# Editing a nanobody against a tetratricopeptide repeat protein

The starting design was a nanobody lying across the helices and N-terminal segment of its target, a tetratricopeptide repeat protein from Actinomycetes. All structures and binding effects here were computed, and experiments might show something different.

Target: MRKRALDLLKGTADRRVKAATWDAYGYAHHQLGQHQQATDCYRQTLELYRHLGERFGEAETLTRLGDSHHAADETAAARDTWQRALAILDDLGHPDAVQVRTTLNTLT

Starting nanobody: QVQLQESGGGLVQAGGSLRLSCAASERTFIIIAMGWFRQAPGREREFLAQIIWHINYIYYAESVKDRTTISRDNAKNTVYLEMNNLNADDTGIYFCAATVLEKGGDPGEFAYWGQGTQVTVSS

Folding the sequences together gives this model.
Amino acid sequence: MRKRALDLLKGTADRRVKAATWDAYGYAHHQLGQHQQATDCYRQTLELYRHLGERFGEAETLTRLGDSHHAADETAAARDTWQRALAILDDLGHPDAVQVRTTLNTLT
Amino acid sequence: QVQLQESGGGLVQAGGSLRLSCAASERTFIIIAMGWFRQAPGREREFLAQIIWHINYIYYAESVKDRTTISRDNAKNTVYLEMNNLNADDTGIYFCAATVLEKGGDPGEFAYWGQGTQVTVSS
């Protein structure tokens, strides 16, 4: 039997659960070193959070996307992605900006 | 294949609480989400709660969200369900379900199921 919690959801709640699920798939692929698959999943997450206006979720996803780029030795993409995350976190006044700024400052 | 084993069912007094656990016995997979469902006699299986594993995102069915808690132990691949203020309508078989990272799977689909554990609420 296959059953999806998403089949029981409607509207905005459905999109939020989908975004979280894609993010989890991305994280799992990242931990396996499957960086292209991780990137593809995170882009699905980003699309959903941007559509929903979920700025913090977008920033969290950009941070993880940057981590995947970095693990793939794609330094320019990682820097760009983390800078996007930082911009959002700074706009929000969110304390997570400290960690992202530190990460950017350690790039060579 | 992922094998799920529920425990903690049994007879509970009305107004009491249930506390269930579900362990995934296979360790060669990556859990994406785990959730709980229940089925009362003569009714369809009803979603109760899910937790999306690594980002700890939790979603509850509206009908039970005020008295239900889902949690996890990542090291044990175990999910827990607590439900308070039980009544006769909570009687049924409680099922654990999981989504794992696998080729051909749909995001958010629960493809793996435990055998279920009976919970009976006495009046």
């Amino acid at each position: 039997m296959r059953k999806r919690a998403l089949d029981l959801l409607k509207g905005t709640a459905d999109r939020r659960v989908k975004a979280a699920t894609w993010d989890a798939y991305g994280y799992a692929h990242h931990q396996l070193g499957q960086h292209q698959q991780a990137t593809d999943c995170y882009r699905q997450t980003l699309e959903l959070y941007r559509h929903l206006g979920e700025r913090f979720g977008e920033a969290e996803t950009l941070t993880r996307l940057g981590d995947s780029h970095h693990a793939a030795d794609e330094t320019a993409a990682a820097r760009d992605t983390w800078q996007r995350a930082l911009a959002i976190l700074d706009d929000l006044g969110h304390p997570d900006a400290v960690q992202v700024r530190t990460t950017l400052n350690t790039l060579t | 294949q992922v094998q799920l084993q529920e425990s903690g069912g049994g007879l509970v007094q009305a107004g009491g609480s249930l506390r269930l656990s579900c362990a995934a016995s296979e360790r060669t997979f990556i859990i994406i989400a785990m959730g709980w469902f229940r089925q009362a006699p003569g009714r369809e299986r009803e979603f109760l709660a899910q937790i999306i594993w690594h980002i700890n995102y939790i979603y509850y069915a509206e009908s039970v969200k005020d008295r239900t808690t889902i949690s996890r132990d990542n090291a044990k691949n175990t999910v827990y369900l607590e439900m308070n203020n039980l009544n006769a309508d909570d009687t049924g078989i409680y099922f654990c379900a999981a989504t794992v990272l696998e080729k051909g799977g749909d995001p958010g689909e629960f493809a793996y199921w435990g055998q279920g554990t009976q919970v009976t609420v006495s009046s």

With each chain numbered sequentially, the binder's Ile30 and Ile32 (CDR1), Ile52 (CDR2), and Leu101 and Pro107 (CDR3) covered a largely nonpolar helical surface running from target Ala20 to Leu32. The end of CDR3 and several framework residues held the target's N-terminal segment.

1. I32L, in CDR1, was predicted to diminish binding greatly. Binder Ile32 had rested against target Ala24 and Tyr25, whereas the mutant could not be placed reliably. Leucine is similar in size and hydrophobicity, so the branching of the side chain probably mattered.

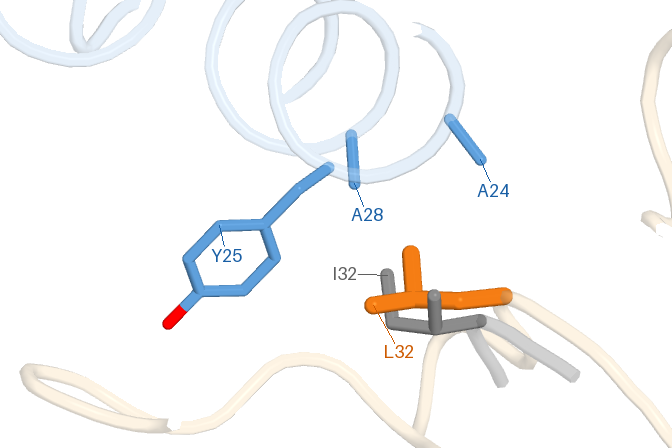
I32L beside target Ala24, Tyr25 and Ala28, with the old side chain gray, the new one orange and target residues blue. In every panel, a dashed line is a polar contact in that particular model; the text goes by what most predictions agree on, which may be fewer bonds.

2. I30A diminished predicted binding. This CDR1 isoleucine had touched target Ala28 and Leu32, and without it the binding mode was uncertain. Alanine's methyl group was probably too short to cover that nonpolar patch.

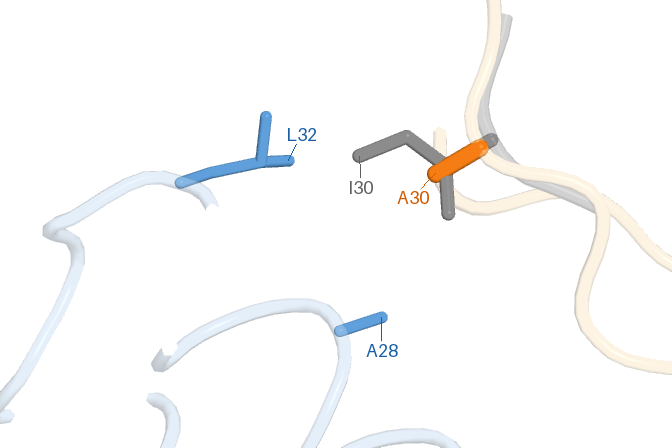
I30A with target Ala28 and Leu32.

3. I32N+F110Y was predicted to diminish binding sharply, and gave no dependable pose. Asparagine put a polar amide where binder Ile32 had met target Ala24 and Tyr25. Binder Phe110, in CDR3, had formed a backbone hydrogen bond with target Lys3, which tyrosine could in principle preserve, but the edits' effects could not be separated.

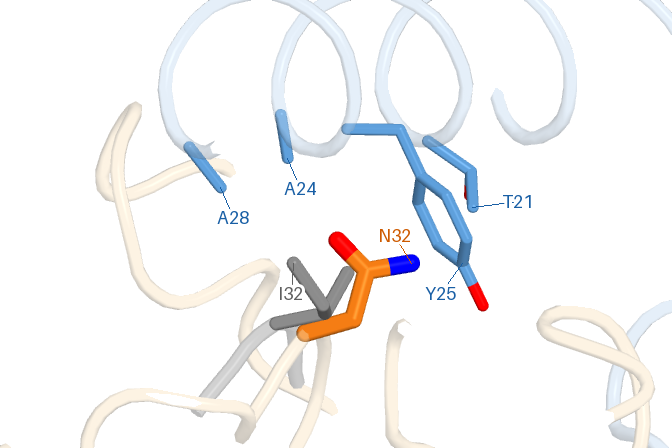
I32N overlaid on the earlier pose, near target Ala24 and Tyr25.

4. With L101R+E102G, both in CDR3, predicted binding diminished greatly. Binder Leu101 had lain against target Tyr25, Ala28 and His29, while Glu102 only grazed target Arg2. The mutant had no reliable placement, perhaps because arginine brought charge to a nonpolar patch or glycine loosened the loop.

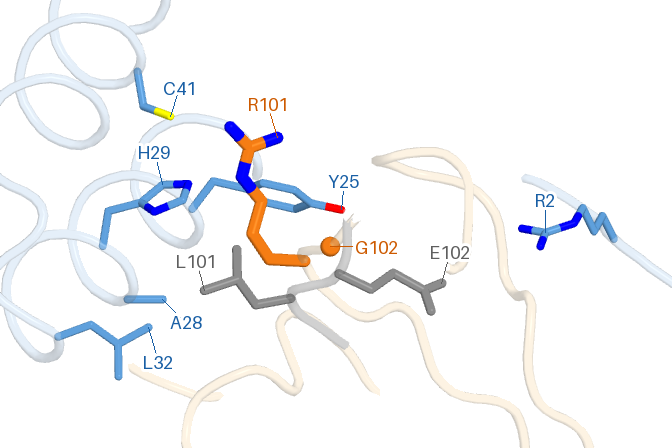
L101R+E102G overlaid on the earlier pose, near target Arg2, Tyr25, Ala28 and His29.

5. H54W+Y57N, in CDR2, left predicted binding about unchanged. The larger tryptophan kept target Tyr27 and reached Ala28 and Gln31, but asparagine gave up the tyrosine's contacts with target Val17 and Ala20. The pose shifted, and gains and losses may have cancelled. The starting nanobody remained the best design so far.

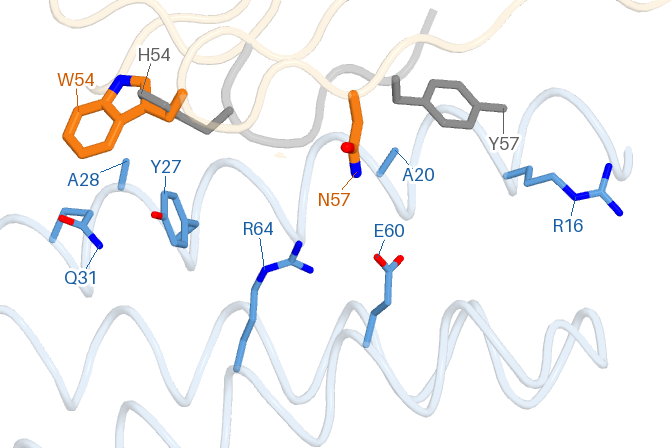
H54W+Y57N with target Ala20, Tyr27, Ala28 and Gln31.

6. L101H was predicted to diminish binding severely. No trustworthy pose remained after the loss of the leucine facing target Tyr25, Ala28 and His29. The more polar histidine probably suited this patch poorly.

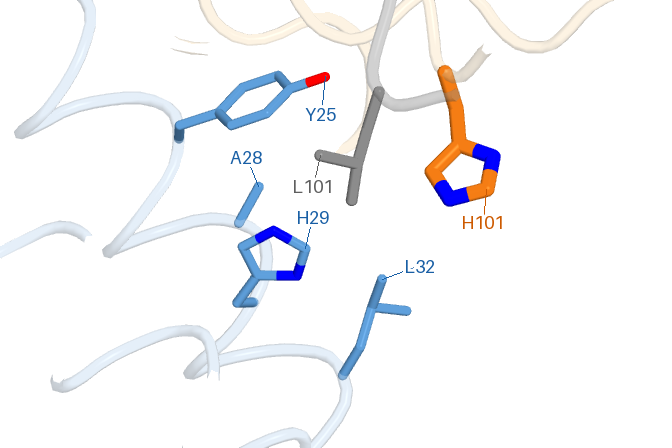
L101H with target Tyr25, Ala28, His29 and Leu32.

7. I52F+Y59F, in CDR2, was predicted to boost binding. Binder Phe52 retained target Ala20 and Thr21 and added Ala24. Binder Phe59 kept target Val17 and exchanged Leu9 for Arg16 and Ala20. Removing the hydroxyl may have let this ring settle on nonpolar surface, although neither edit was tested alone. Both were carried forward.

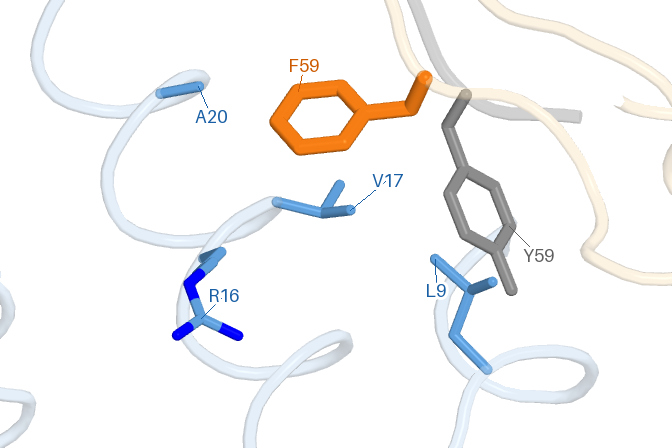
Y59F with target Leu9, Arg16, Val17 and Ala20.

8. T28S+L101F+P107M boosted predicted binding further. Binder Phe101 spanned target Tyr25, Ala28, His29 and Leu32, where leucine had most recently held only Tyr25 and His29. Binder Met107 kept proline's contacts with target Trp22 and Tyr25 and added Thr21. Position 28, in CDR1, made no lasting contact before or after. Broader hydrophobic coverage by CDR3 was a plausible explanation, and the triple mutant became the best design so far.

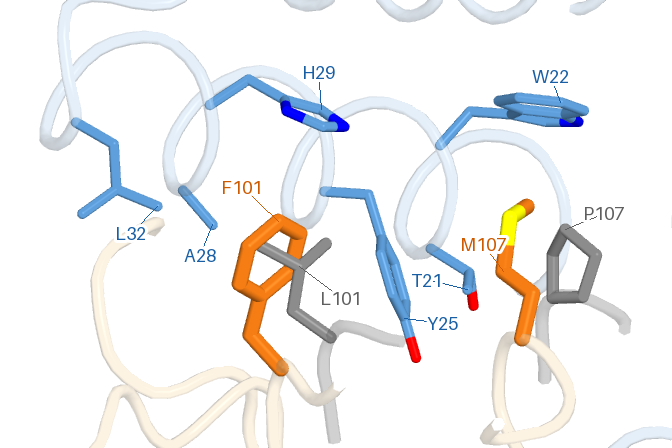
L101F+P107M with target Thr21, Trp22, Tyr25, Ala28, His29 and Leu32.

9. E109L was predicted to diminish binding greatly. Binder Glu109, in CDR3, had formed a salt bridge with target Arg2. Leucine instead touched target Leu6 and Thr21, and the backbone of binder Gly108 lost its hydrogen bond to target Tyr25. The new packing apparently could not replace these polar interactions.

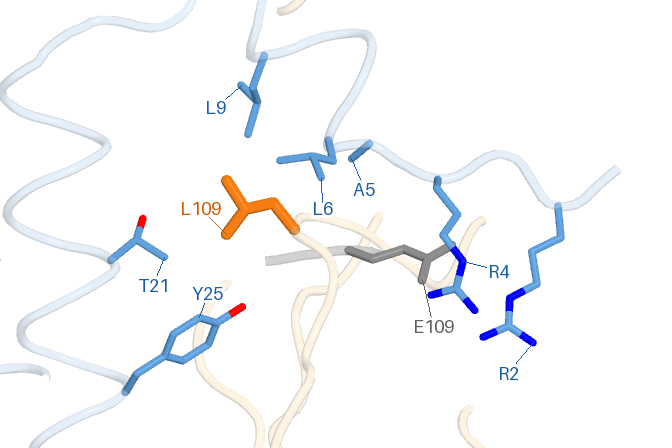
E109L with target Arg2, Leu6, Thr21 and Tyr25.

10. For I32E+T99I, computed binding diminished steeply. Binder Glu32 still lay against target Ala24 and Tyr25, probably at the cost of partly burying a charge. In CDR3, Ile99 lost threonine's contact with target Tyr25, and the hydrogen bond from binder Gly108 to that tyrosine also disappeared. Either edit could have been responsible.

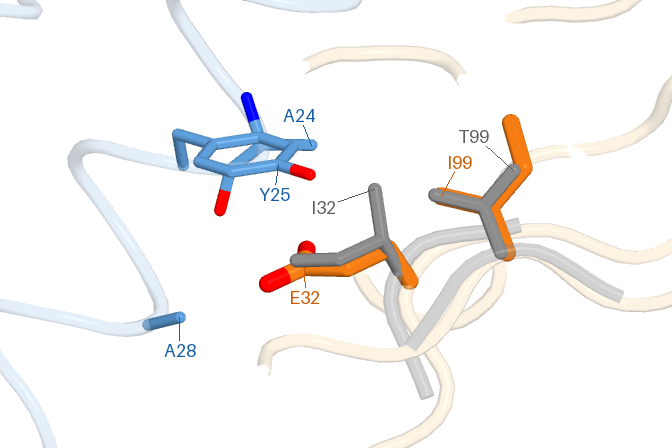
I32E+T99I with target Ala24, Tyr25 and Ala28.

11. I32Y was predicted to diminish binding by a wide margin. The new ring touched target Tyr25 but not Ala24, and binder Tyr57 lost contact with target Asp23 and Tyr49. A new salt bridge from binder Asp106 to target Arg4 did not compensate. Tyrosine was probably too bulky for a site that fitted isoleucine closely.

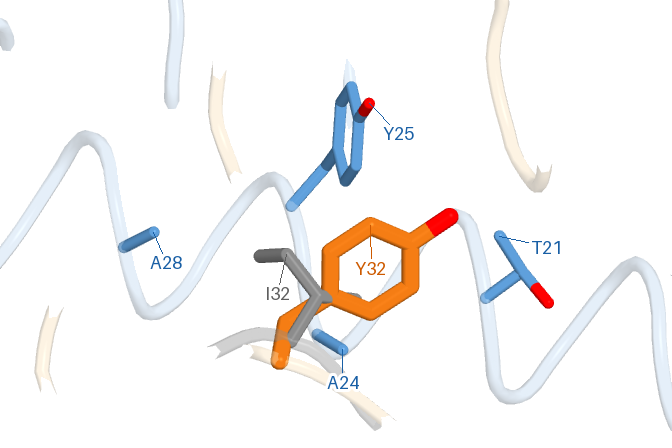
I32Y with target Thr21, Ala24, Tyr25 and Ala28.

12. I32R+G108R greatly diminished predicted binding and left the pose unresolved. One long, charged side chain replaced the isoleucine against target Ala24 and Tyr25. The other replaced the CDR3 glycine whose backbone bonded to target Tyr25, possibly disturbing the loop's shape.

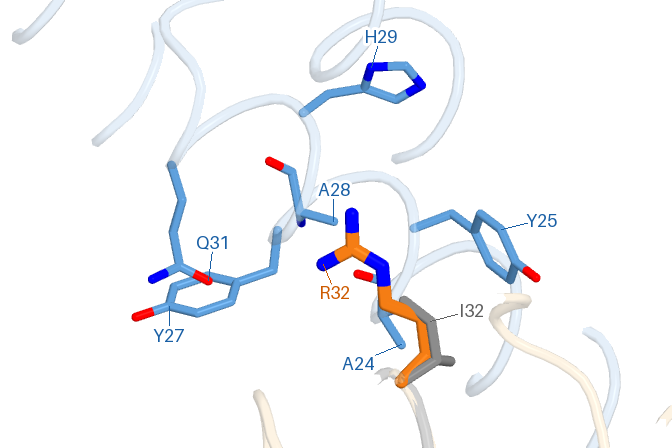
I32R overlaid on the earlier pose, near target Ala24, Tyr25 and Ala28.

13. F52R was predicted to diminish binding sharply. Binder Phe52 had covered target Ala20, Thr21 and Ala24, and the mutant found no convincing placement. These small, uncharged residues presumably offered nothing to offset the cost of removing arginine from water.

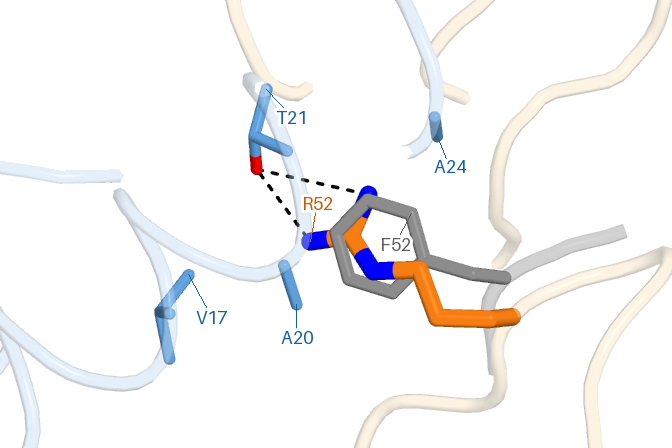
F52R with target Val17, Ala20, Thr21 and Ala24.

14. After F101K, modelled binding was greatly diminished. Lysine still reached target Ala28 and Leu32 but lost Tyr25 and His29, while binder Met107 lost target Trp22. As with arginine and histidine, the result suggested that position 101 needed a hydrophobic side chain.

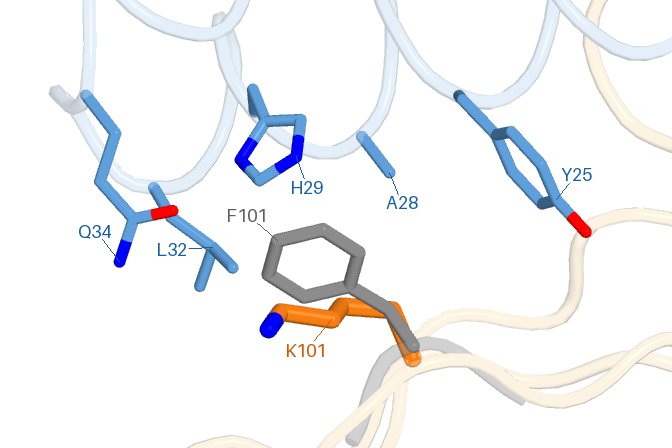
F101K with target Tyr25, Ala28, His29 and Leu32.

15. Q50Y+F52L+H54Y, all in CDR2, was predicted to diminish binding severely. Binder Gln50 had merely brushed the target, whereas Tyr50 lay against target Val17 and hydrogen-bonded to Thr21. Binder Leu52 kept target Ala20, Thr21 and Ala24, and binder Tyr54 kept target Tyr27. These local contacts did not explain the decline, although binder Tyr57 lost hydrogen bonds to target Asp23 and Tyr49.

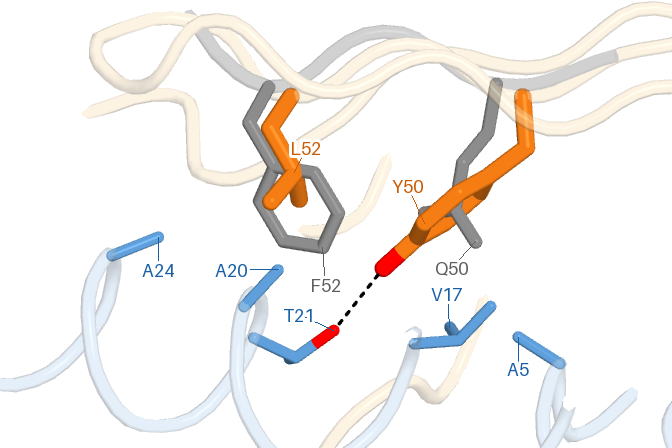
Q50Y+F52L with target Val17, Ala20, Thr21 and Ala24.

16. F52I restored the original residue and was predicted to boost binding over the best design so far, mutant 8. Isoleucine touched only target Ala20, giving up Thr21 and Ala24, but binder His54 gained contacts with target Asp23 and Ala24, including a hydrogen bond to the aspartate. The smaller side chain may have let CDR2 settle more favorably. The edit was kept.

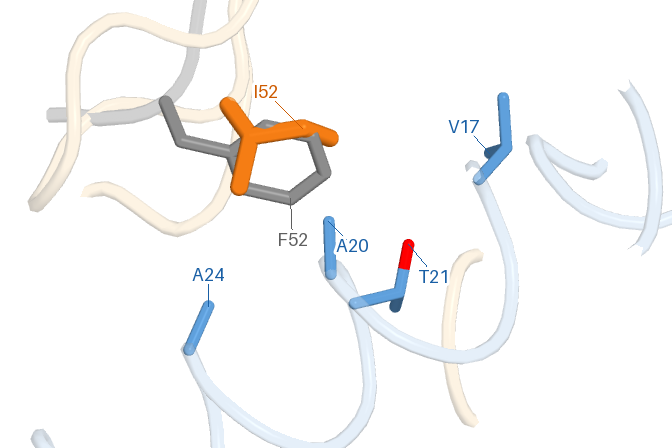
F52I with target Val17, Ala20, Thr21 and Ala24.

The best design overall was mutant 16, which differed from the start by T28S+Y59F+L101F+P107M. Its predicted binding was greatly boosted, and its interface was modelled with confidence.

Final nanobody: QVQLQESGGGLVQAGGSLRLSCAASERSFIIIAMGWFRQAPGREREFLAQIIWHINYIFYAESVKDRTTISRDNAKNTVYLEMNNLNADDTGIYFCAATVFEKGGDMGEFAYWGQGTQVTVSS

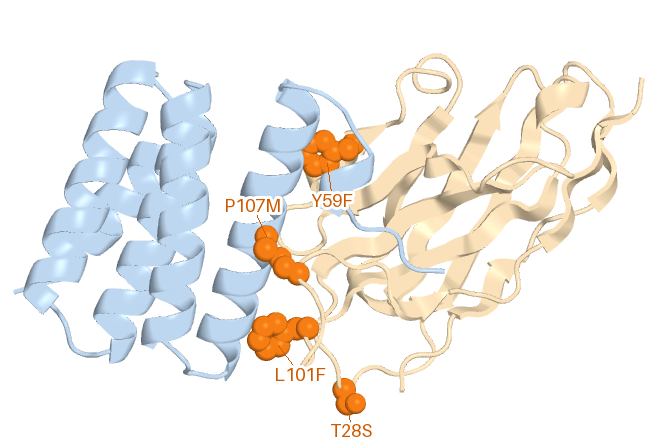
The final complex, with the target pale blue, the binder pale orange and side chains that differ from the start as orange spheres.

Against this target, the predictions favored well-fitted hydrophobic side chains along the helical surface: binder Ile30 on target Ala28 and Leu32, Ile32 on target Ala24 and Tyr25, and Ile52 on target Ala20. They also favored binder Phe59 near target Val17, Phe101 across target Tyr25 to Leu32, and Met107 beside target Trp22, although each arrived with other edits. Polar contacts completed the modelled interface, notably the salt bridge from binder Glu109 to target Arg2, the hydrogen bond from binder His54 to target Asp23, and backbone hydrogen bonds from binder Gly108 and Phe110.

The predictions disfavored shortening binder Ile30, placing arginine at position 52, putting polar or charged residues at 101, and trading the acid at 109 for leucine. Every mutant that replaced binder Ile32 fared far worse, even with leucine, so that position appeared to need isoleucine's shape as well as its hydrophobicity.